Q: What surface does the binder cover on this target, a BTB domain-containing protein from Pyroglyphidae?

Target sequence: MQANNDQQQQQQLQKNRMMISNSNNNKRKKIDFCQMEIFKKFQNPYYCVISNDEYDFICHRIFIMAMSDYFRSLFDQTEDYYDYCRKKIPRIYLKQFDNHTLESFIKFAYTLRLEHDDDDSLETLEIMKKLLEFSNYINCVEMMEYLQMKMMNFHLKNEK

Starting binder, a 78-residue miniprotein: MSEEELEEKLENLIIKVLREVRKKILKLMYSSEGNPEDIYSKVWQSVLKLLEEFSEKFDDELVDELYEELLEEFEEEE

A: It covers a mostly hydrophobic patch centered on the target's Ile62, Phe63 and Ala66. Phe42 and Tyr46 lie toward one end, and Leu112, Glu142 and Tyr146 toward the other. The binder's first helix runs along this patch, with its second helix adding contacts. All structures and binding effects here are computed, not measured.

Q: Comparing each mutant with the working design, the best so far, what do the binder mutations L18Y and E56R do?

A: The mutant is less likely to bind, by the model, so the starting design stays. Binder Leu18 rests on the target's Ile62, Phe63 and Ala66, while binder Glu56 only grazes Gln43. Tyrosine may be too bulky for that central spot, but the mutant has no reliable pose to show new contacts.

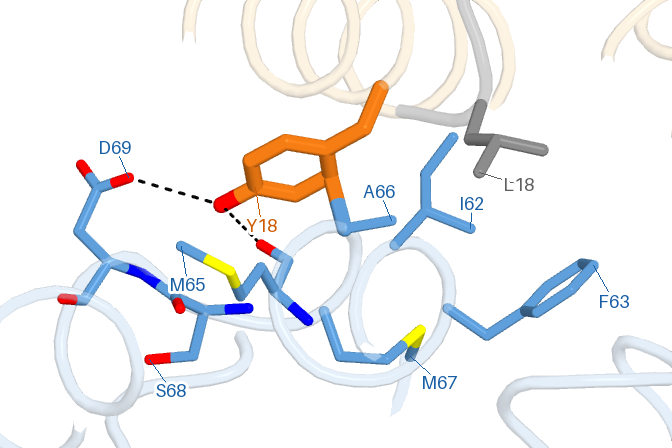
L18Y near the target's Ile62, Phe63 and Ala66, with the old side chain gray, the new one orange and target residues blue. These views use one predicted model apiece and draw its polar contacts as dashes; only those that persist from model to model count as bonds in the text.

Q: What about I15V with Y30M?

A: The predicted effect is positive, and both enter the working design. Valine keeps isoleucine's contacts with the target's Ile62, Met65 and Ala66. Tyrosine meets only Met149, whereas flexible methionine also reaches Glu145 and Tyr146. Binder Lys23 gains a salt bridge to target Glu142 too. The broader packing may help, though neither mutation is isolated.

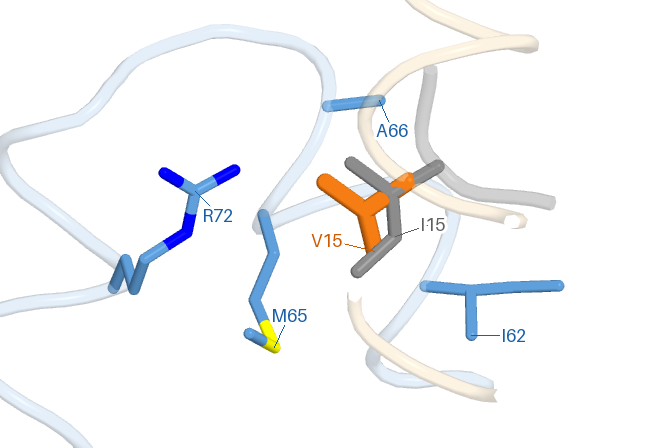
I15V beside the target's Ile62, Met65 and Ala66.

Q: And R22N with E73V?

A: This mutant is more likely to bind, by the model, and becomes the working design. Arginine's hydrogen bonds to the target backbone at Phe63 and Ala109 go, leaving asparagine against Leu112 alone. Valine, however, brings the binder's third helix onto the target's Phe42 and Phe63, where glutamate has no lasting contact. The pose shifts, trading salt bridges to target Glu142 and Arg113 for hydrogen bonds at Tyr46 and Gln43. Covering the two aromatic rings plausibly offsets the losses.

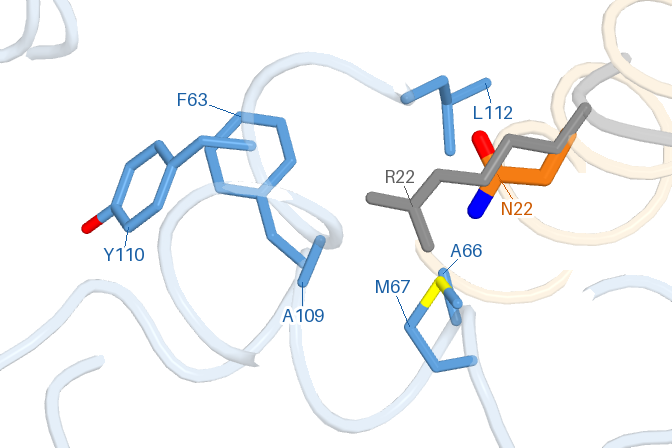
R22N among the target's Phe63, Ala109 and Leu112.

Q: How do K23R, S55L and E69A fare?

A: Their predicted effect is negative, so they are dropped. Arginine only brushes the target's Glu142, which lysine lies against. Position 55 stays off the target, and alanine gives up a faint contact with Asn44. Binder Val73 also loses target Phe63, and binder Met29 loses Tyr146, suggesting a looser fit.

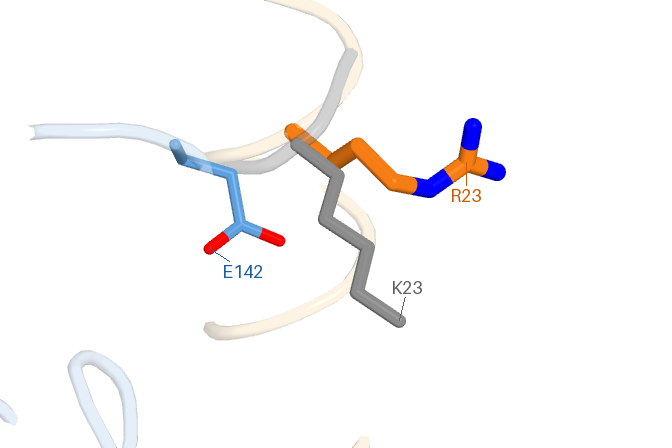
K23R next to the target's Glu142.

Q: What happens with L18V and R19Y?

A: Binding becomes less likely, by the model, and neither is kept. Valine retains the target's Phe63 and Ala66 but no longer reaches Ile62. Tyrosine stays on Ala66, like arginine, and adds a hydrogen bond to Glu142. The pose moves and binder Val73 leaves target Phe42, so lost hydrophobic packing may outweigh the new bond.

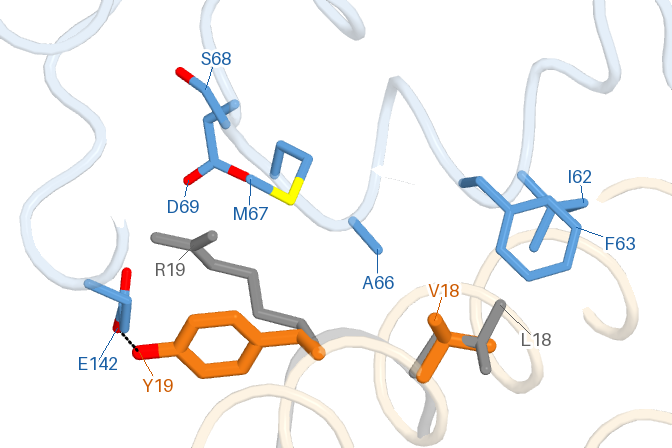
L18V and R19Y with the target's Ile62, Phe63, Ala66 and Glu142.

Q: And R19I with M30I?

A: The predicted effect is neutral, and the working design stays. Isoleucine at 19 meets the target's Ala66 as arginine does. At 30 it holds Glu145 and Tyr146 but misses Met149, which suggests that contact is dispensable, unless the two mutations offset each other.

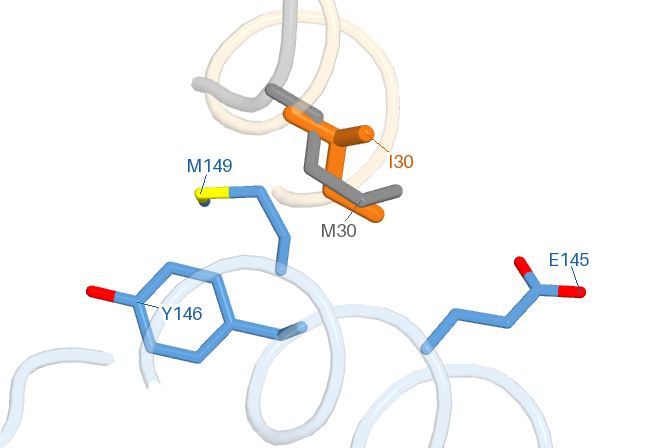
M30I beside the target's Glu145, Tyr146 and Met149.

Q: What follows from E11Y and R19L?

A: By the model, this mutant is less likely to bind, and it is set aside. Tyrosine keeps the target's Tyr46 and adds Ile62 and Met65, but forfeits glutamate's salt bridge to Arg61. Leucine keeps Ala66 and adds Ser68. Binder Glu7 loses its backbone hydrogen bond to target Tyr46. Extra packing apparently fails to repay the polar losses at this edge.

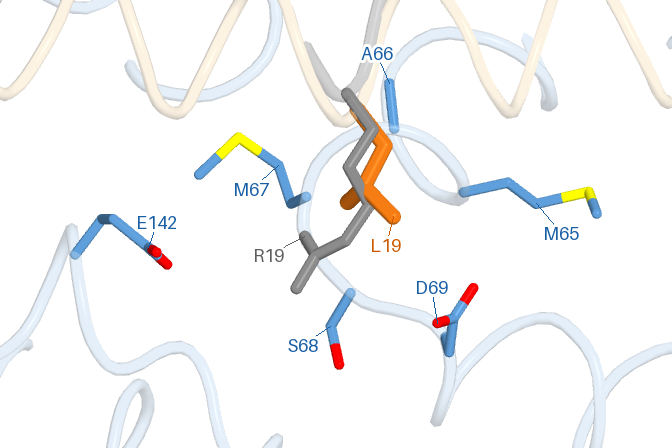
R19L near the target's Ala66 and Ser68.

Q: What about I14Q with K23R?

A: The predicted effect is negative, and both are discarded. Glutamine still meets the target's Ile62 and adds a hydrogen bond to Asn44, but an amide is probably a poorer partner than isoleucine for that hydrophobic side chain. Arginine again makes only slight contact with target Glu142.

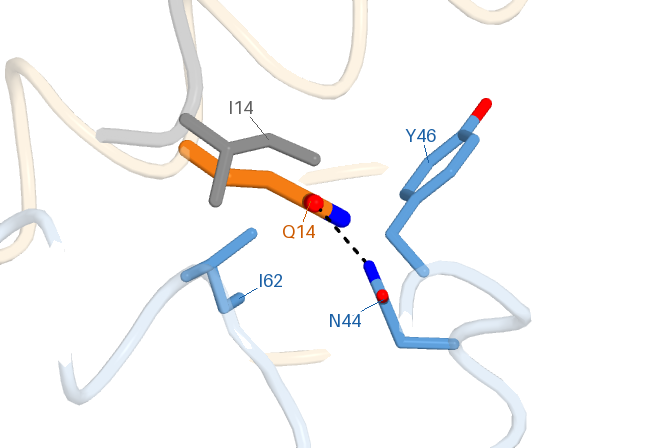
I14Q with the target's Asn44 and Ile62.

Q: How do E11Q, M29R and E77M turn out?

A: The mutant is more likely to bind, by the model, and all three are carried forward. Glutamine stays on the target's Tyr46, swapping the Arg61 salt bridge for a hydrogen bond to Asn44. Arginine gives up methionine's contact with Tyr146 to hydrogen-bond with the backbone of Leu112, lying against Arg113 despite their like charges. Met77 lightly touches the target's Tyr110 and Leu112, and binder Glu76 gains Phe42. The new hydrogen bonds may help, although two others, to target Tyr46 and Gln43, disappear.

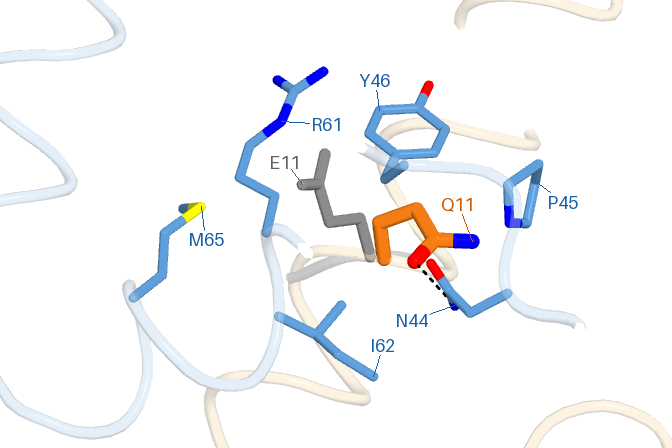
E11Q among the target's Asn44, Tyr46 and Arg61.

Q: And V15H with I25V?

A: Here the predicted effect is negative, so the working design is unchanged. Histidine keeps the target's Met65 and hydrogen-bonds to its Arg72, but loses valine's contact with Ile62. Position 25 stays on Leu112 with a smaller side chain. Reduced hydrophobic cover may be the cost, even though binder Arg19 and Asn22 gain hydrogen bonds to the target backbone.

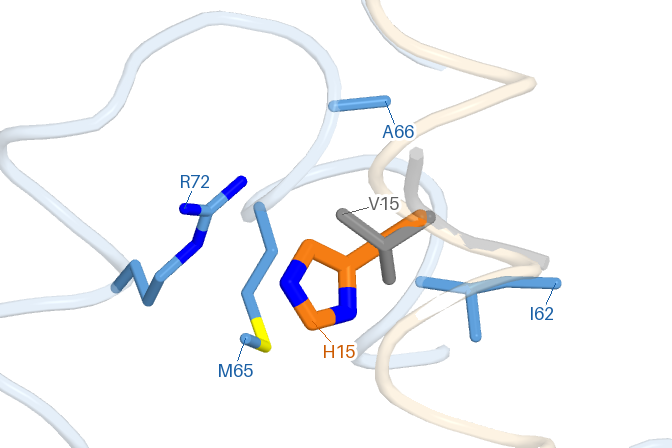
V15H beside the target's Ile62, Met65 and Arg72.

Q: What do Q11E, N12E and R29M do?

A: They make binding less likely, by the model, and are dropped. The reversions at 11 and 29 restore the salt bridge to target Arg61 and the contact with Tyr146, while removing the hydrogen bonds to Asn44 and Leu112. Glu12 merely skims the target's Arg72. This supports Gln11 and Arg29 as a pair, without separating them or excluding harm from N12E.

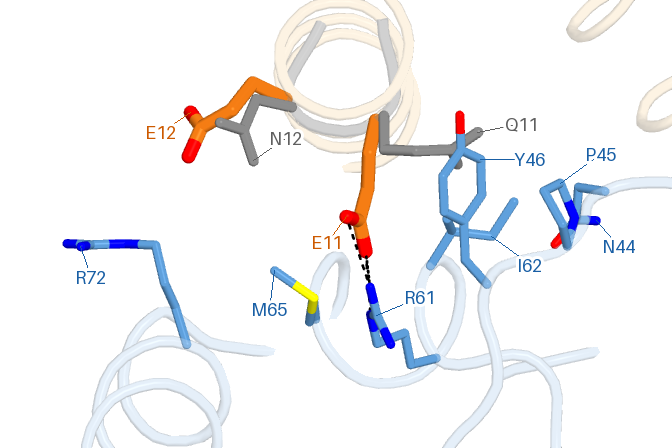
Q11E and N12E near the target's Asn44, Tyr46, Arg61 and Arg72.

Q: What about V15L, E76N and M77T?

A: The predicted effect is negative, and none is retained. Leucine adds the target's Ala66 and Arg72 to valine's contacts. Asparagine keeps Phe42 but loses glutamate's packing and salt bridge with Lys41, and threonine gives up a light touch on Leu112. A weaker hold by the third helix is one possible explanation.

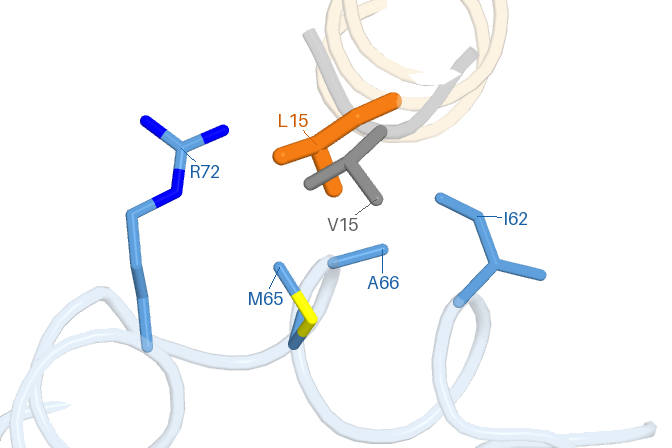
V15L with the target's Ile62, Met65, Ala66 and Arg72.

Q: And E8K with M30E?

A: This mutant is less likely to bind, by the model, so it is left behind. Lysine loses a marginal contact with the target's Tyr46. Glutamate at 30 keeps only Met149, leaving Glu145 and Tyr146, which both methionine and isoleucine cover. Repulsion from the target's acidic Glu145 could contribute.

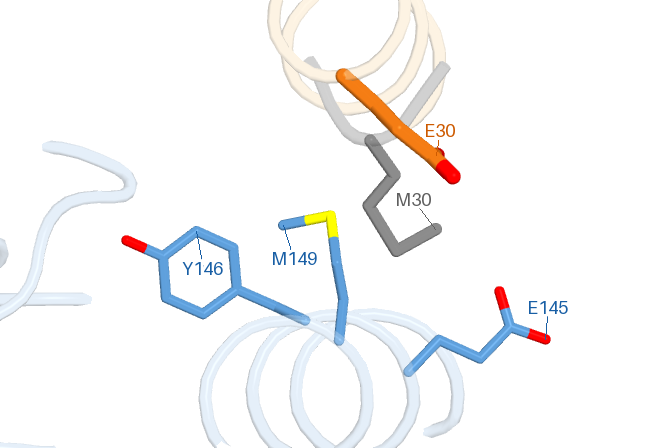
M30E near the target's Glu145, Tyr146 and Met149.

Q: How do Y40G and E76Q fare?

A: Negative is the predicted effect, and neither is adopted. Glutamine still lies against the target's Lys41 and Phe42 but has no charge for the salt bridge. Binder Tyr40 by now only grazes target Arg113, and glycine has no stable contact, but it may also destabilize the second helix.

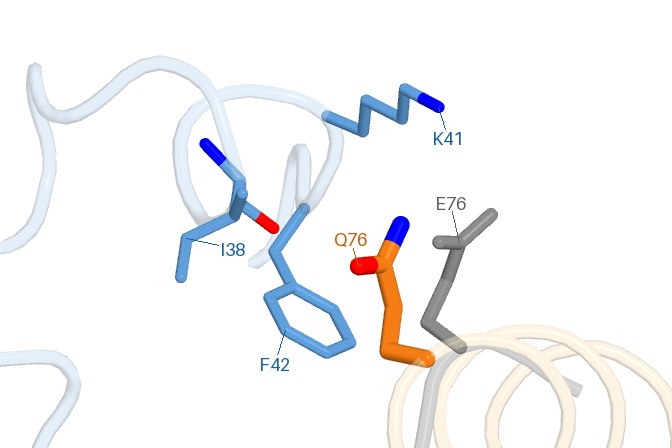
E76Q beside the target's Lys41 and Phe42.

Q: What happens with E7R and N22Q?

A: The mutant is far less likely to bind, by the model, and is discarded. Arginine loses glutamate's contact with the target's Tyr46, while glutamine keeps Leu112 and adds Ala66. These modest changes do not explain so large a drop.

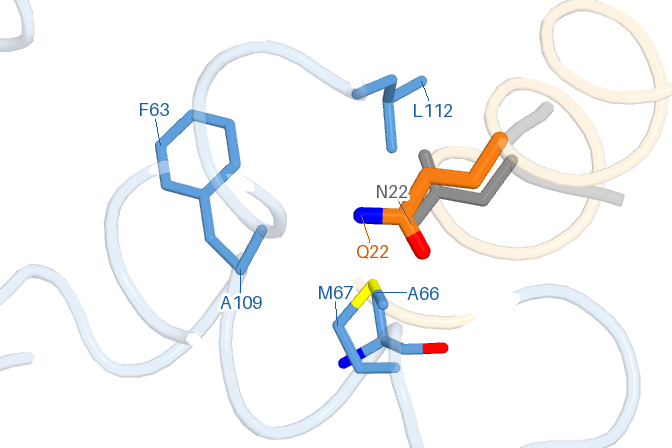
N22Q with the target's Ala66 and Leu112.

Q: And R19G with Y40T?

A: The predicted effect is negative, so the working design stands. Arg19 here lies on the target's Ala66 and Ser68 and forms a salt bridge with its Asp69; glycine keeps only a trace of the Ala66 contact. Threonine loses the faint touch on Arg113. Since isoleucine is tolerated at 19 in an earlier mutant, lost packing or helix stability may matter more than charge.

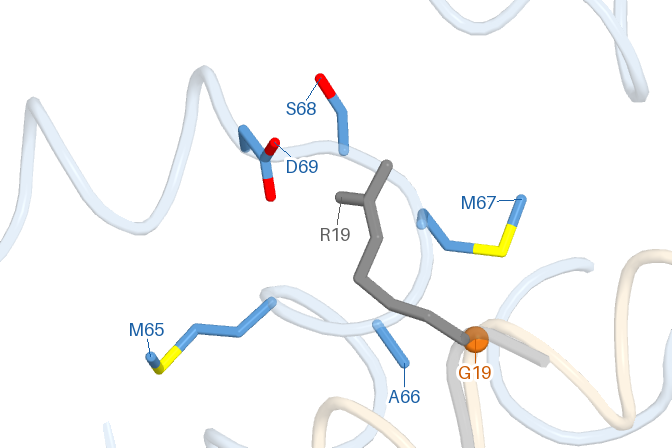
R19G near the target's Ala66, Ser68 and Asp69.

Q: What about E65Q with E72K?

A: Binding is more likely, by the model, and both join the working design. Neither new side chain holds a contact with the target, and the old Glu72 only skims the target's Lys41 and Gln43. Binder Met77 does settle onto target Phe42. Any benefit seems indirect, perhaps from easing charge repulsion within the very acidic third helix.

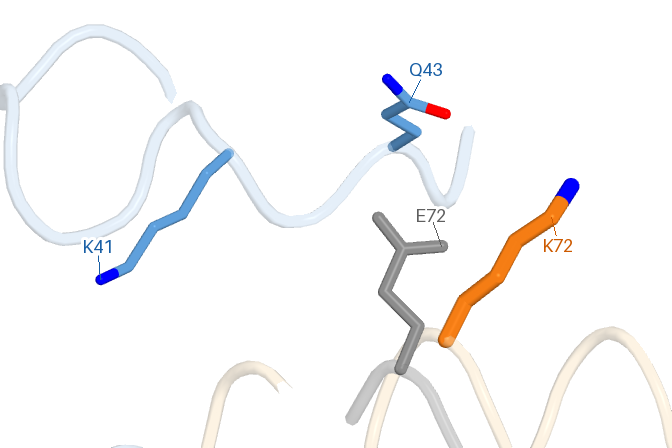
E72K near the target's Lys41 and Gln43.

Q: What do I14Q, K23R and E69I do together?

A: The predicted effect is strongly negative, and they are dropped. Glutamine keeps the target's Ile62 and again bonds to Asn44, arginine stays on Glu142, and isoleucine newly brushes Phe42, Asn44 and Ile62. The pose shifts: binder Gln11 loses its bond to Asn44, and binder Glu76 and Met77 leave Phe42. The first two mutations alone give a smaller drop, hinting that E69I adds harm, though that comparison involves an earlier working design.

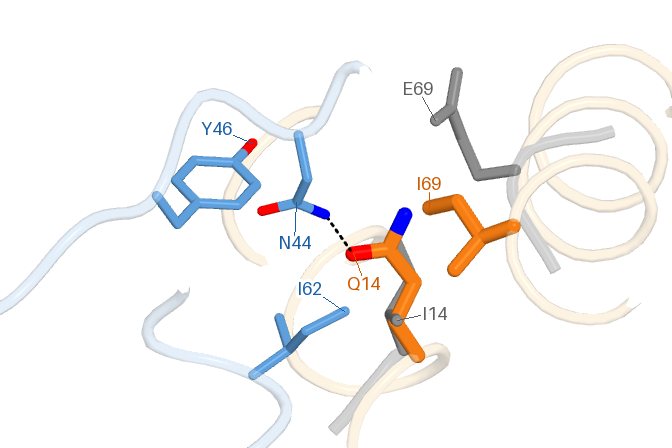
I14Q and E69I with the target's Asn44, Tyr46 and Ile62.

Q: And L18I with E69I?

A: By the model, this mutant is much less likely to bind, and neither mutation is kept. Isoleucine at 18 retains the target's Ile62 and Phe63 and adds Ala66, while position 69 stays off the target. Binder Met77 again loses target Phe42. The contacts hardly account for the size of the drop, but E69I is again a suspect.

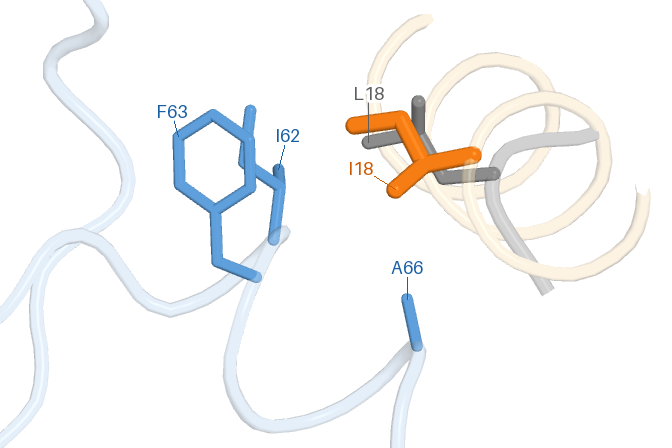
L18I against the target's Ile62, Phe63 and Ala66.

Q: Which design is best overall?

A: The one carrying E11Q, I15V, R22N, M29R, Y30M, E65Q, E72K, E73V and E77M. It is far more likely to bind than the start, by the model, and its predicted interface is confident.

Final sequence: MSEEELEEKLQNLIVKVLREVNKKILKLRMSSEGNPEDIYSKVWQSVLKLLEEFSEKFDDELVDQLYEELLKVFEEME

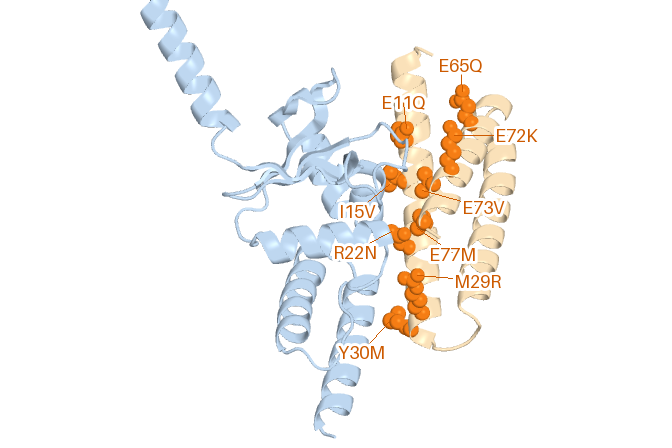
The final complex, with the target pale blue, the binder pale orange and side chains that differ from the start as orange spheres.

Q: What does this target want from a binder?

A: The predictions favor aliphatic side chains on the central patch: binder Ile14, Val15 and Leu18 around target Ile62, with Leu18 also on Phe63. Further along, binder Asn22 and Ile25 meet Leu112, Lys23 meets Glu142, and Leu26 covers Phe108, Glu142 and Tyr146. Position 30 suits methionine or isoleucine against the target's Glu145 and Tyr146, and position 19 accepts arginine or isoleucine over Ala66.

At the edges, they favor hydrogen-bonding side chains, with binder Gln11 reaching target Asn44 and binder Arg29 reaching the Leu112 backbone. On the third helix, they favor hydrophobic Val73 and Met77 over target Phe42, and acidic Glu76 paired with target Lys41.

They disfavor replacing Leu18, polar residues at 14 or 15, arginine at 23, glutamate at 30, glycine at 19 or 40, and removing the charge at 76. The steepest predicted losses come with E69I and with the E7R and N22Q pair. Because every mutant combines mutations, these preferences for individual positions remain inferences.